# Designing a nanobody against an excisionase family protein

The target is an excisionase family DNA binding protein from Chitinophaga.

Target sequence: MESIQIVSLSVAELQQMLDKCAQDAANKAVAHIMAVKHDPNEELTVADLADMFHCSKHTIYRRIKGHKISTVKVGRDIAVKRKFLDLIKKPVVTDK

Starting nanobody, numbered sequentially along the chain: EVQLVESGGGLVQPGGSLRLSCAASDYDVDLLDVGWYRQAPGKGREFVAAIDFYDNLYYADSVKGRFTISRDNSKNTVYLQMNSLRAEDTAVYYCAAAEPGGDEYDYWGQGTQVTVSS

All structures here are modeled, and every effect on binding is a prediction rather than a measurement.

## CDR2 and CDR3 around the target's Y61

The F53Q variant is predicted to perform far worse than the starting design. The binder's F53, in CDR2, packs against the target's helical residues Y61, I64 and K65, and makes a backbone hydrogen bond to K65. With glutamine there, no reliable binding pose emerges. A flexible, polar side chain probably cannot replace the broad hydrophobic face of the ring.

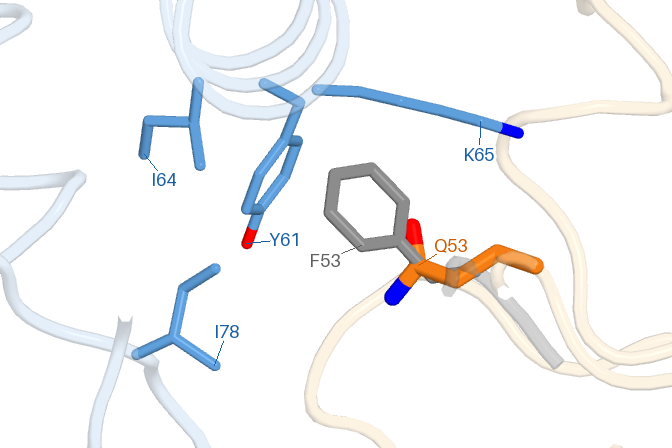
F53Q beside the target's Y61, I64, K65 and I78, with the old side chain in gray, the new one in orange and target residues in blue. Here and below, any dashes link polar atoms that lie close in one sampled model; the description keeps to bonds found in a majority of the models.

When G101M is made in CDR3, predicted affinity slips. The glycine only grazes the target's K73 and the stretch from G75 to I78. Methionine packs on I78, and the binder's D106 gains a salt bridge with the target's R76. Those gains don't explain the decline, though the loop may need glycine's flexibility or small size.

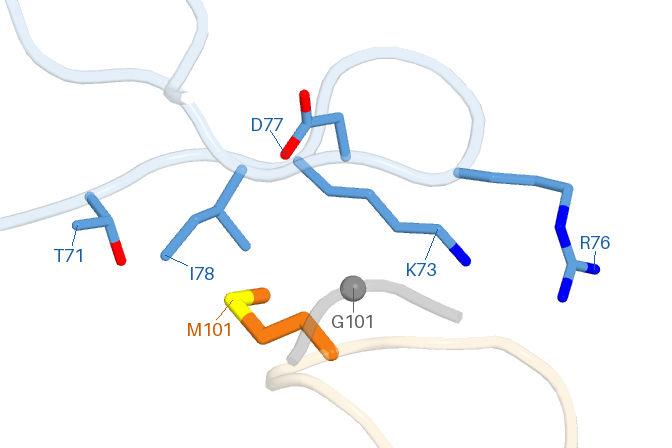
G101M with the target's T71, K73, R76, D77 and I78.

With E99D, also in CDR3, the binder is expected to hold the target about as firmly as before. The glutamate forms a salt bridge with the target's K57, and both packs on and hydrogen bonds to Y61. Aspartate, one carbon shorter, merely brushes Y61. Those contacts apparently add little net binding, and the starting design remains the best so far.

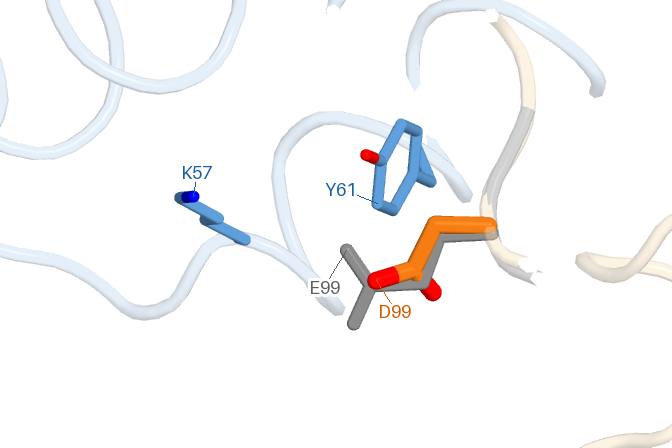
E99D with the target's K57 and Y61.

Following P100V, the modeled complex shows severely impaired binding. The binder's P100 rests on the target's Y61 and I78, bridging a helix and a strand, but the valine variant cannot be placed with confidence. Valine is similarly small and hydrophobic, so the shape of proline's ring, or the way it restrains the CDR3 backbone, is probably what matters.

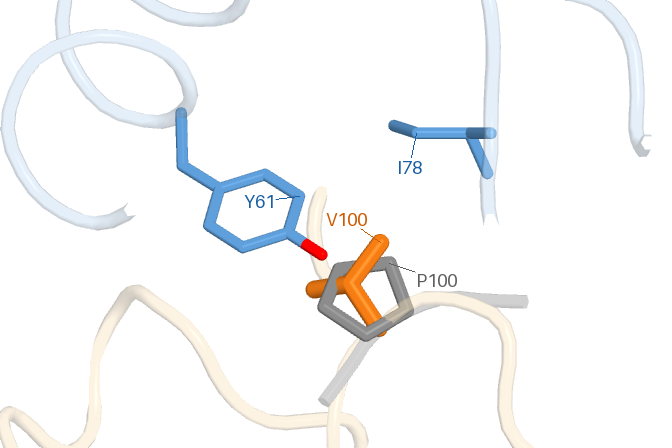
P100V with the target's Y61 and I78.

## CDR1 against the target helix

The L31E variant is predicted to perform far worse than the best design so far. In CDR1, L31 nestles against the target's H58, Y61, R62 and K65, and glutamate leaves the complex without a dependable pose. An acid might seem a natural partner for these basic neighbors. But arginine and lysine also have long hydrocarbon stems, and this spot likely calls for nonpolar packing.

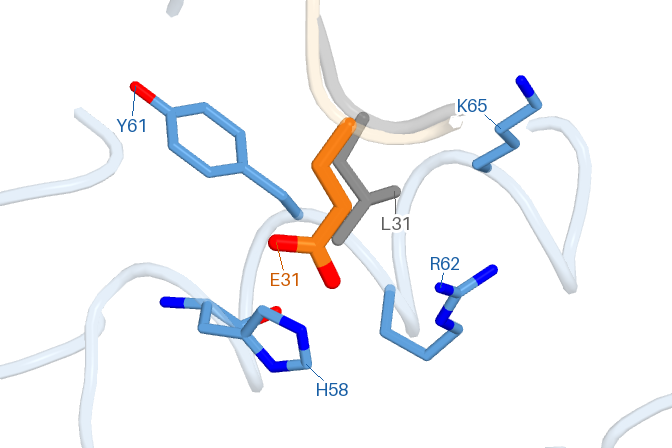
L31E laid onto the earlier design's pose, with the target's H58, Y61, R62 and K65.

When L31S is made, computed affinity drops steeply, and the binder's position on the target is again uncertain. Serine brings no charge, but it is small and polar, and could cover little of the helix surface that leucine does. This suggests that losing leucine's hydrophobic bulk is damaging in itself. The starting design stays in place.

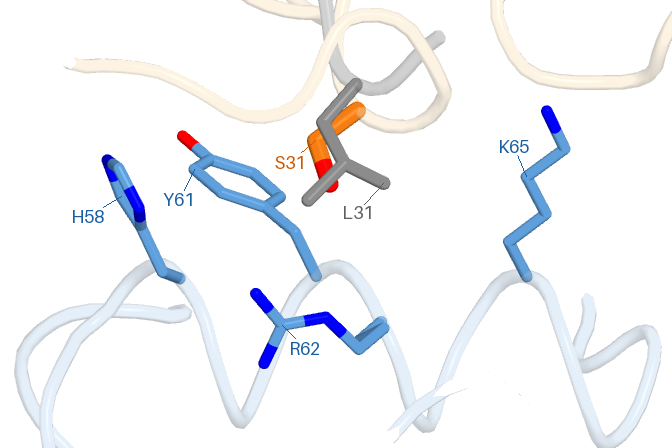
L31S with the target's H58, Y61, R62 and K65.

## The contacts on Y61 and K65

With F53Y and E99H together, the binder is predicted to hold the target more firmly. Tyrosine keeps phenylalanine's contacts with the target's Y61, I64 and K65, extends its packing to I78, and adds hydrogen bonding to the backbone of Y61 and K65. Histidine gives up glutamate's bonds to K57 and Y61 and only skims Y61, while the binder's L31 stops packing on K65.

A ring that can both pack and hydrogen bond is a plausible source of the gain, but neither mutation is tested alone. Both carry forward in the new best design so far.

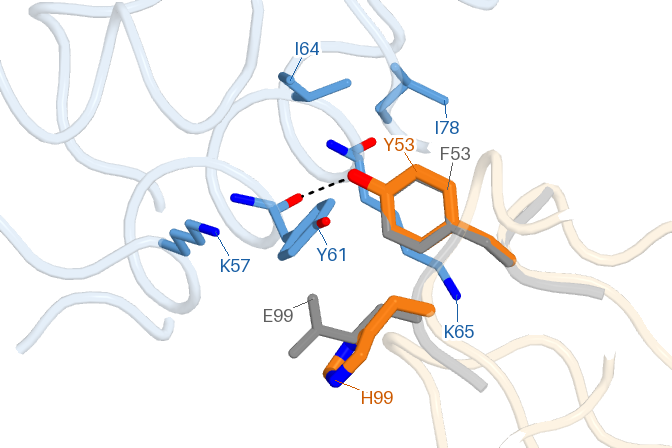
F53Y and E99H with the target's K57, Y61, I64, K65 and I78.

## CDR3 beside the target's R76 loop

Following G102R, the modeled complex shows improved binding. The glycine makes only glancing contact with the target's K73 and R76. Arginine packs along R76 and hydrogen bonds to its backbone, while the binder's D28 loses its packing on the target's H58. Two positive charges now sit close together, but the new contacts appear to outweigh any repulsion. G102R joins the best design so far.

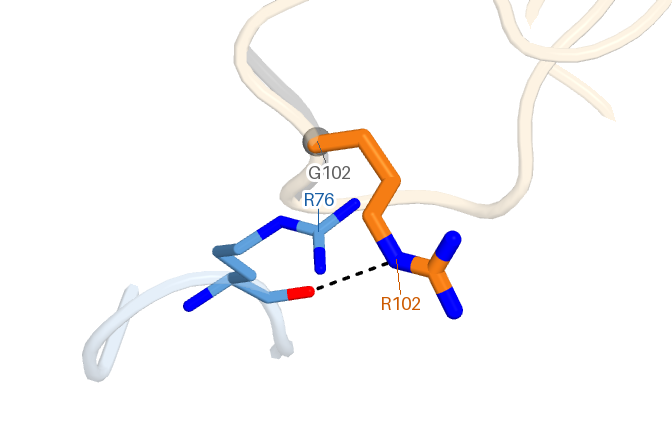
G102R with the target's R76.

The R102L variant is predicted to perform worse than that design. Leucine still packs on the target's R76 and removes the like-charge pairing, but its side chain cannot make the hydrogen bond to the backbone. That bond seems to be worth more than relief from repulsion, so arginine stays.

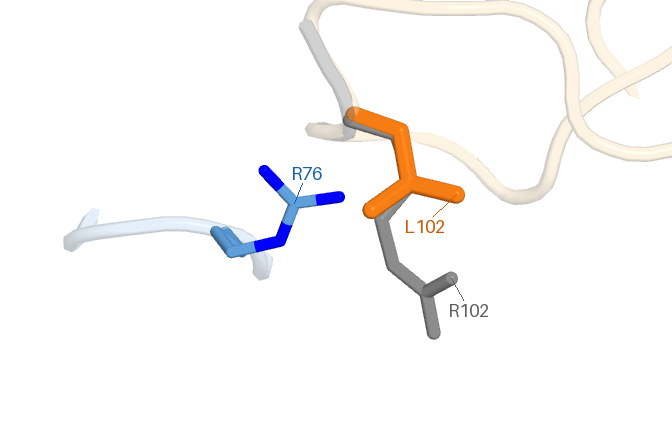
R102L with the target's R76.

## Across the three binding loops

When D28Q and P100M are made together, predicted affinity falls sharply. In the best design so far, CDR1's D28 hydrogen bonds to the target's H58 and forms salt bridges with R62 and K96, while P100 packs on Y61 and I78. The variant has no convincing pose. Glutamine removes a charge and methionine removes a backbone restraint, so either could be responsible, although P100V already suggests that the proline is hard to replace.

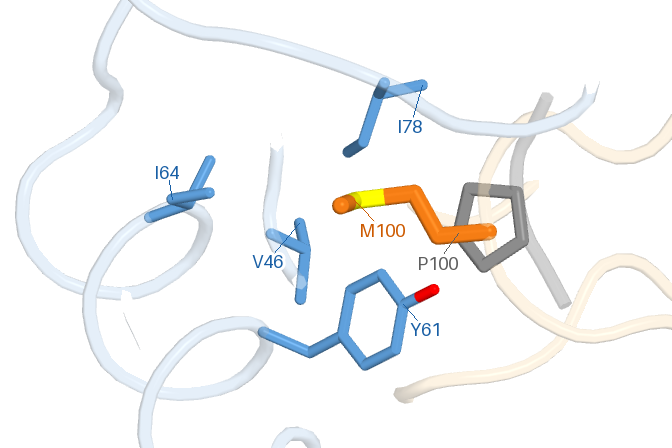
P100M laid onto the earlier design's pose, with the target's V46, Y61, I64 and I78.

With D28N and Y53L, the binder is expected to hold the target much less firmly, and its placement becomes unreliable. Asparagine keeps the size of D28 but lacks the charge for its salt bridges. Leucine is hydrophobic, yet has neither the flat ring nor the hydroxyl that Y53 presents to the target helix. The damage cannot be divided between the two, though it fits the aromatic preference suggested by F53Q.

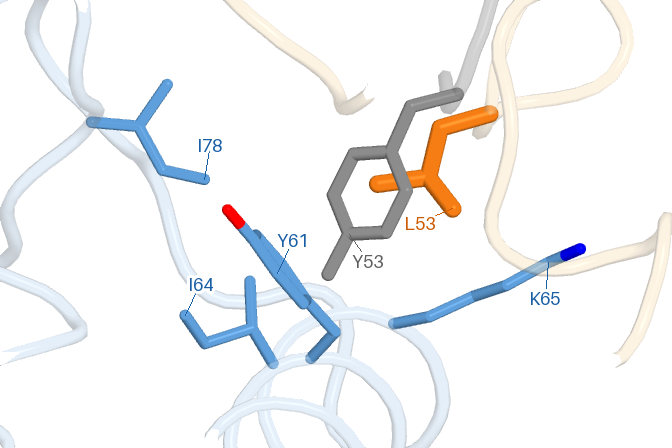
Y53L with the target's Y61, I64, K65 and I78.

Following L31F and Y54L, the modeled complex shows greatly weakened binding. L31 now packs on the target's H58, Y61 and R62, and CDR2's Y54 both packs on and hydrogen bonds to T71 in a target loop. No trustworthy pose survives the pair of mutations. Phenylalanine may crowd the helix, and leucine has no hydroxyl to offer T71, but this variant cannot separate those effects.

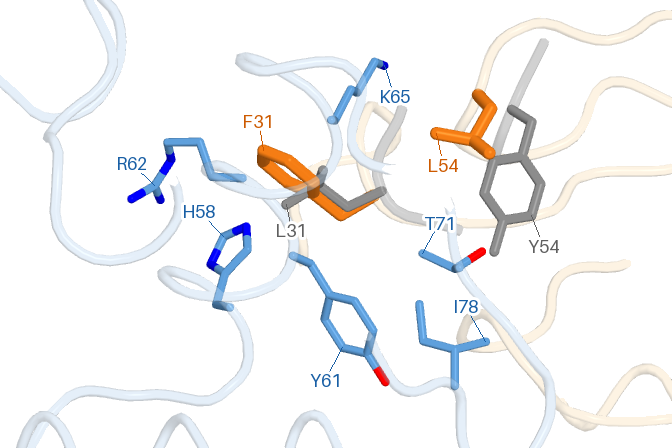
L31F and Y54L with the target's H58, Y61, R62, K65, T71 and I78.

The L31Y variant is predicted to perform far worse than the best design so far. Here the leucine against the target's H58, Y61 and R62 is the only residue changed, and that is enough to leave the pose unresolved. Tyrosine works at binder position 53, but its long, rigid ring probably fits poorly in the space that a compact, branched leucine fills.

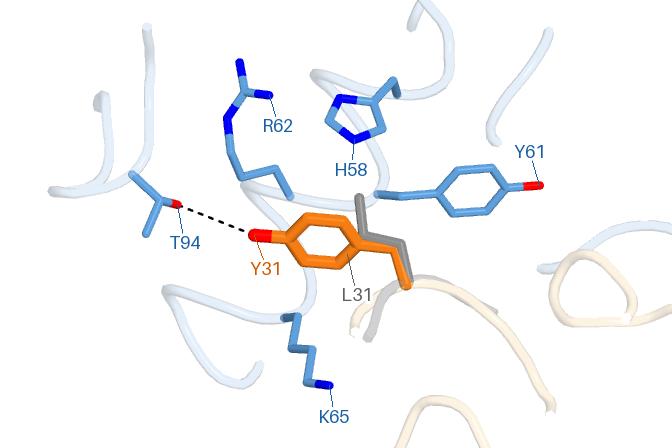
L31Y with the target's H58, Y61, R62, K65 and T94.

When L31W is made, computed affinity plunges, again without a well-defined pose. Tryptophan offers far more hydrophobic surface than leucine, but would need far more room against the same three helix residues. With smaller, charged and aromatic replacements all faring badly, position 31 appears to need the right shape as well as nonpolar character.

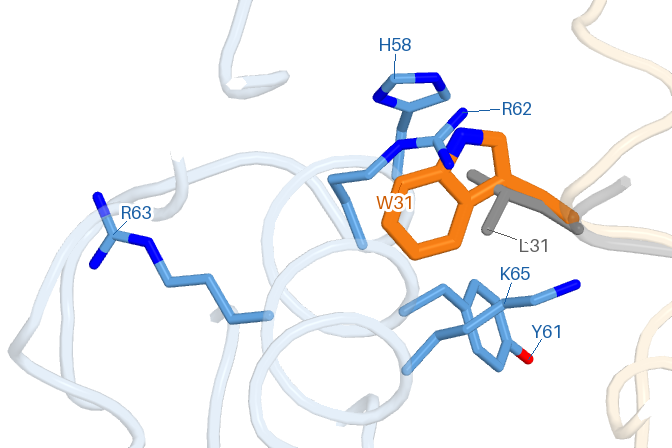
L31W laid onto the earlier design's pose, with the target's H58, Y61, R62, R63 and K65.

With D28H and G101E, the binder is predicted to hold the target much more weakly, and no clear arrangement of the complex emerges. Histidine removes the acid that pairs with the target's R62 and K96. Glutamate puts bulk and negative charge where glycine lightly touches the target, close to its acidic D77. Either could hurt, and the best design so far keeps both D28 and G101.

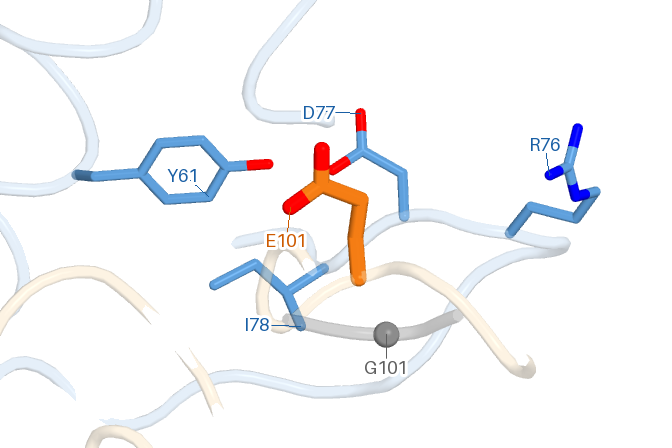
G101E laid onto the earlier design's pose, with the target's Y61, R76, D77 and I78.

Following D33N in CDR1, the modeled complex shows stronger binding. Neither aspartate nor asparagine makes steady contact with the target, but over in CDR3, G101 gains a backbone hydrogen bond to the target's K73. Removing the charge may help the binder's loops settle into a better arrangement, though the contacts don't show how. The mutation is kept.

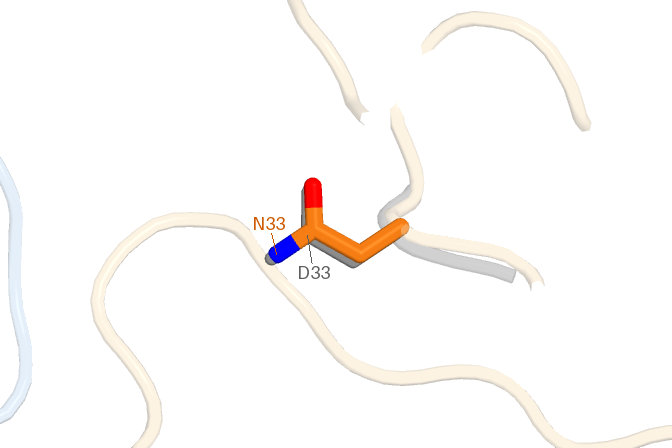
D33N, with no target residue close enough to be drawn.

## What this target wants from a binder

The best design overall carries D33N, F53Y, E99H and G102R. It has a confidently modeled interface and is predicted to bind far better than the starting nanobody.

Final sequence: EVQLVESGGGLVQPGGSLRLSCAASDYDVDLLNVGWYRQAPGKGREFVAAIDYYDNLYYADSVKGRFTISRDNSKNTVYLQMNSLRAEDTAVYYCAAAHPGRDEYDYWGQGTQVTVSS

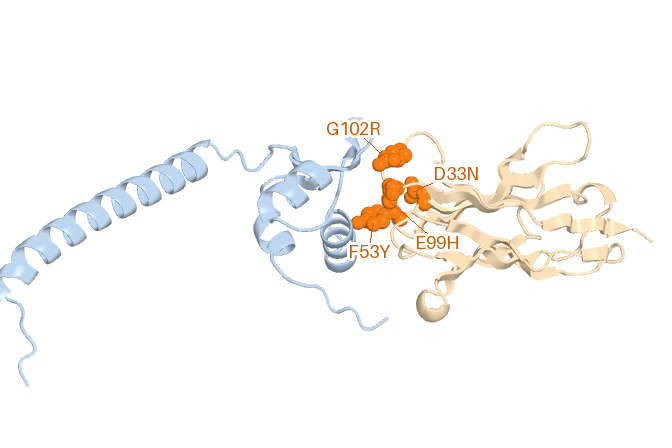
The whole final complex, with the target in pale blue, the binder in pale orange and the side chains that differ from the start as orange spheres.

The predictions favor closely fitted packing around the target's Y61, carried by three binder positions. Position 31 wants leucine against H58, Y61 and R62. Position 53 wants an aromatic ring on Y61, I64 and K65, with tyrosine adding hydrogen bonds to the backbone. Position 100 wants proline across Y61 and I78.

Around that core, the models pair binder acids with target bases: D28 and D30 with R62, D55 with K65, D103 with K73, and D106 with R76. The binder's Y27 packs on H58, and its Y54 hydrogen bonds to T71. None of these is changed alone, so their individual worth is uncertain, although every variant that replaces D28 fares badly.

In CDR3, the predictions favor glycine at 101 and, at 102, an arginine that can hydrogen bond to the backbone of the target's R76. Position 99 tolerates losing its salt bridge, and just outside the contact surface, neutral asparagine is preferred to aspartate at 33.

The changes to avoid, on these predictions, are polar or aromatic side chains at 31, losing the ring at 53, replacing the proline at 100 and adding bulk at 101. Charge alone is a poor guide to this basic surface: an acid at 31 is strongly disfavored, while an arginine beside the target's own R76 is predicted to help.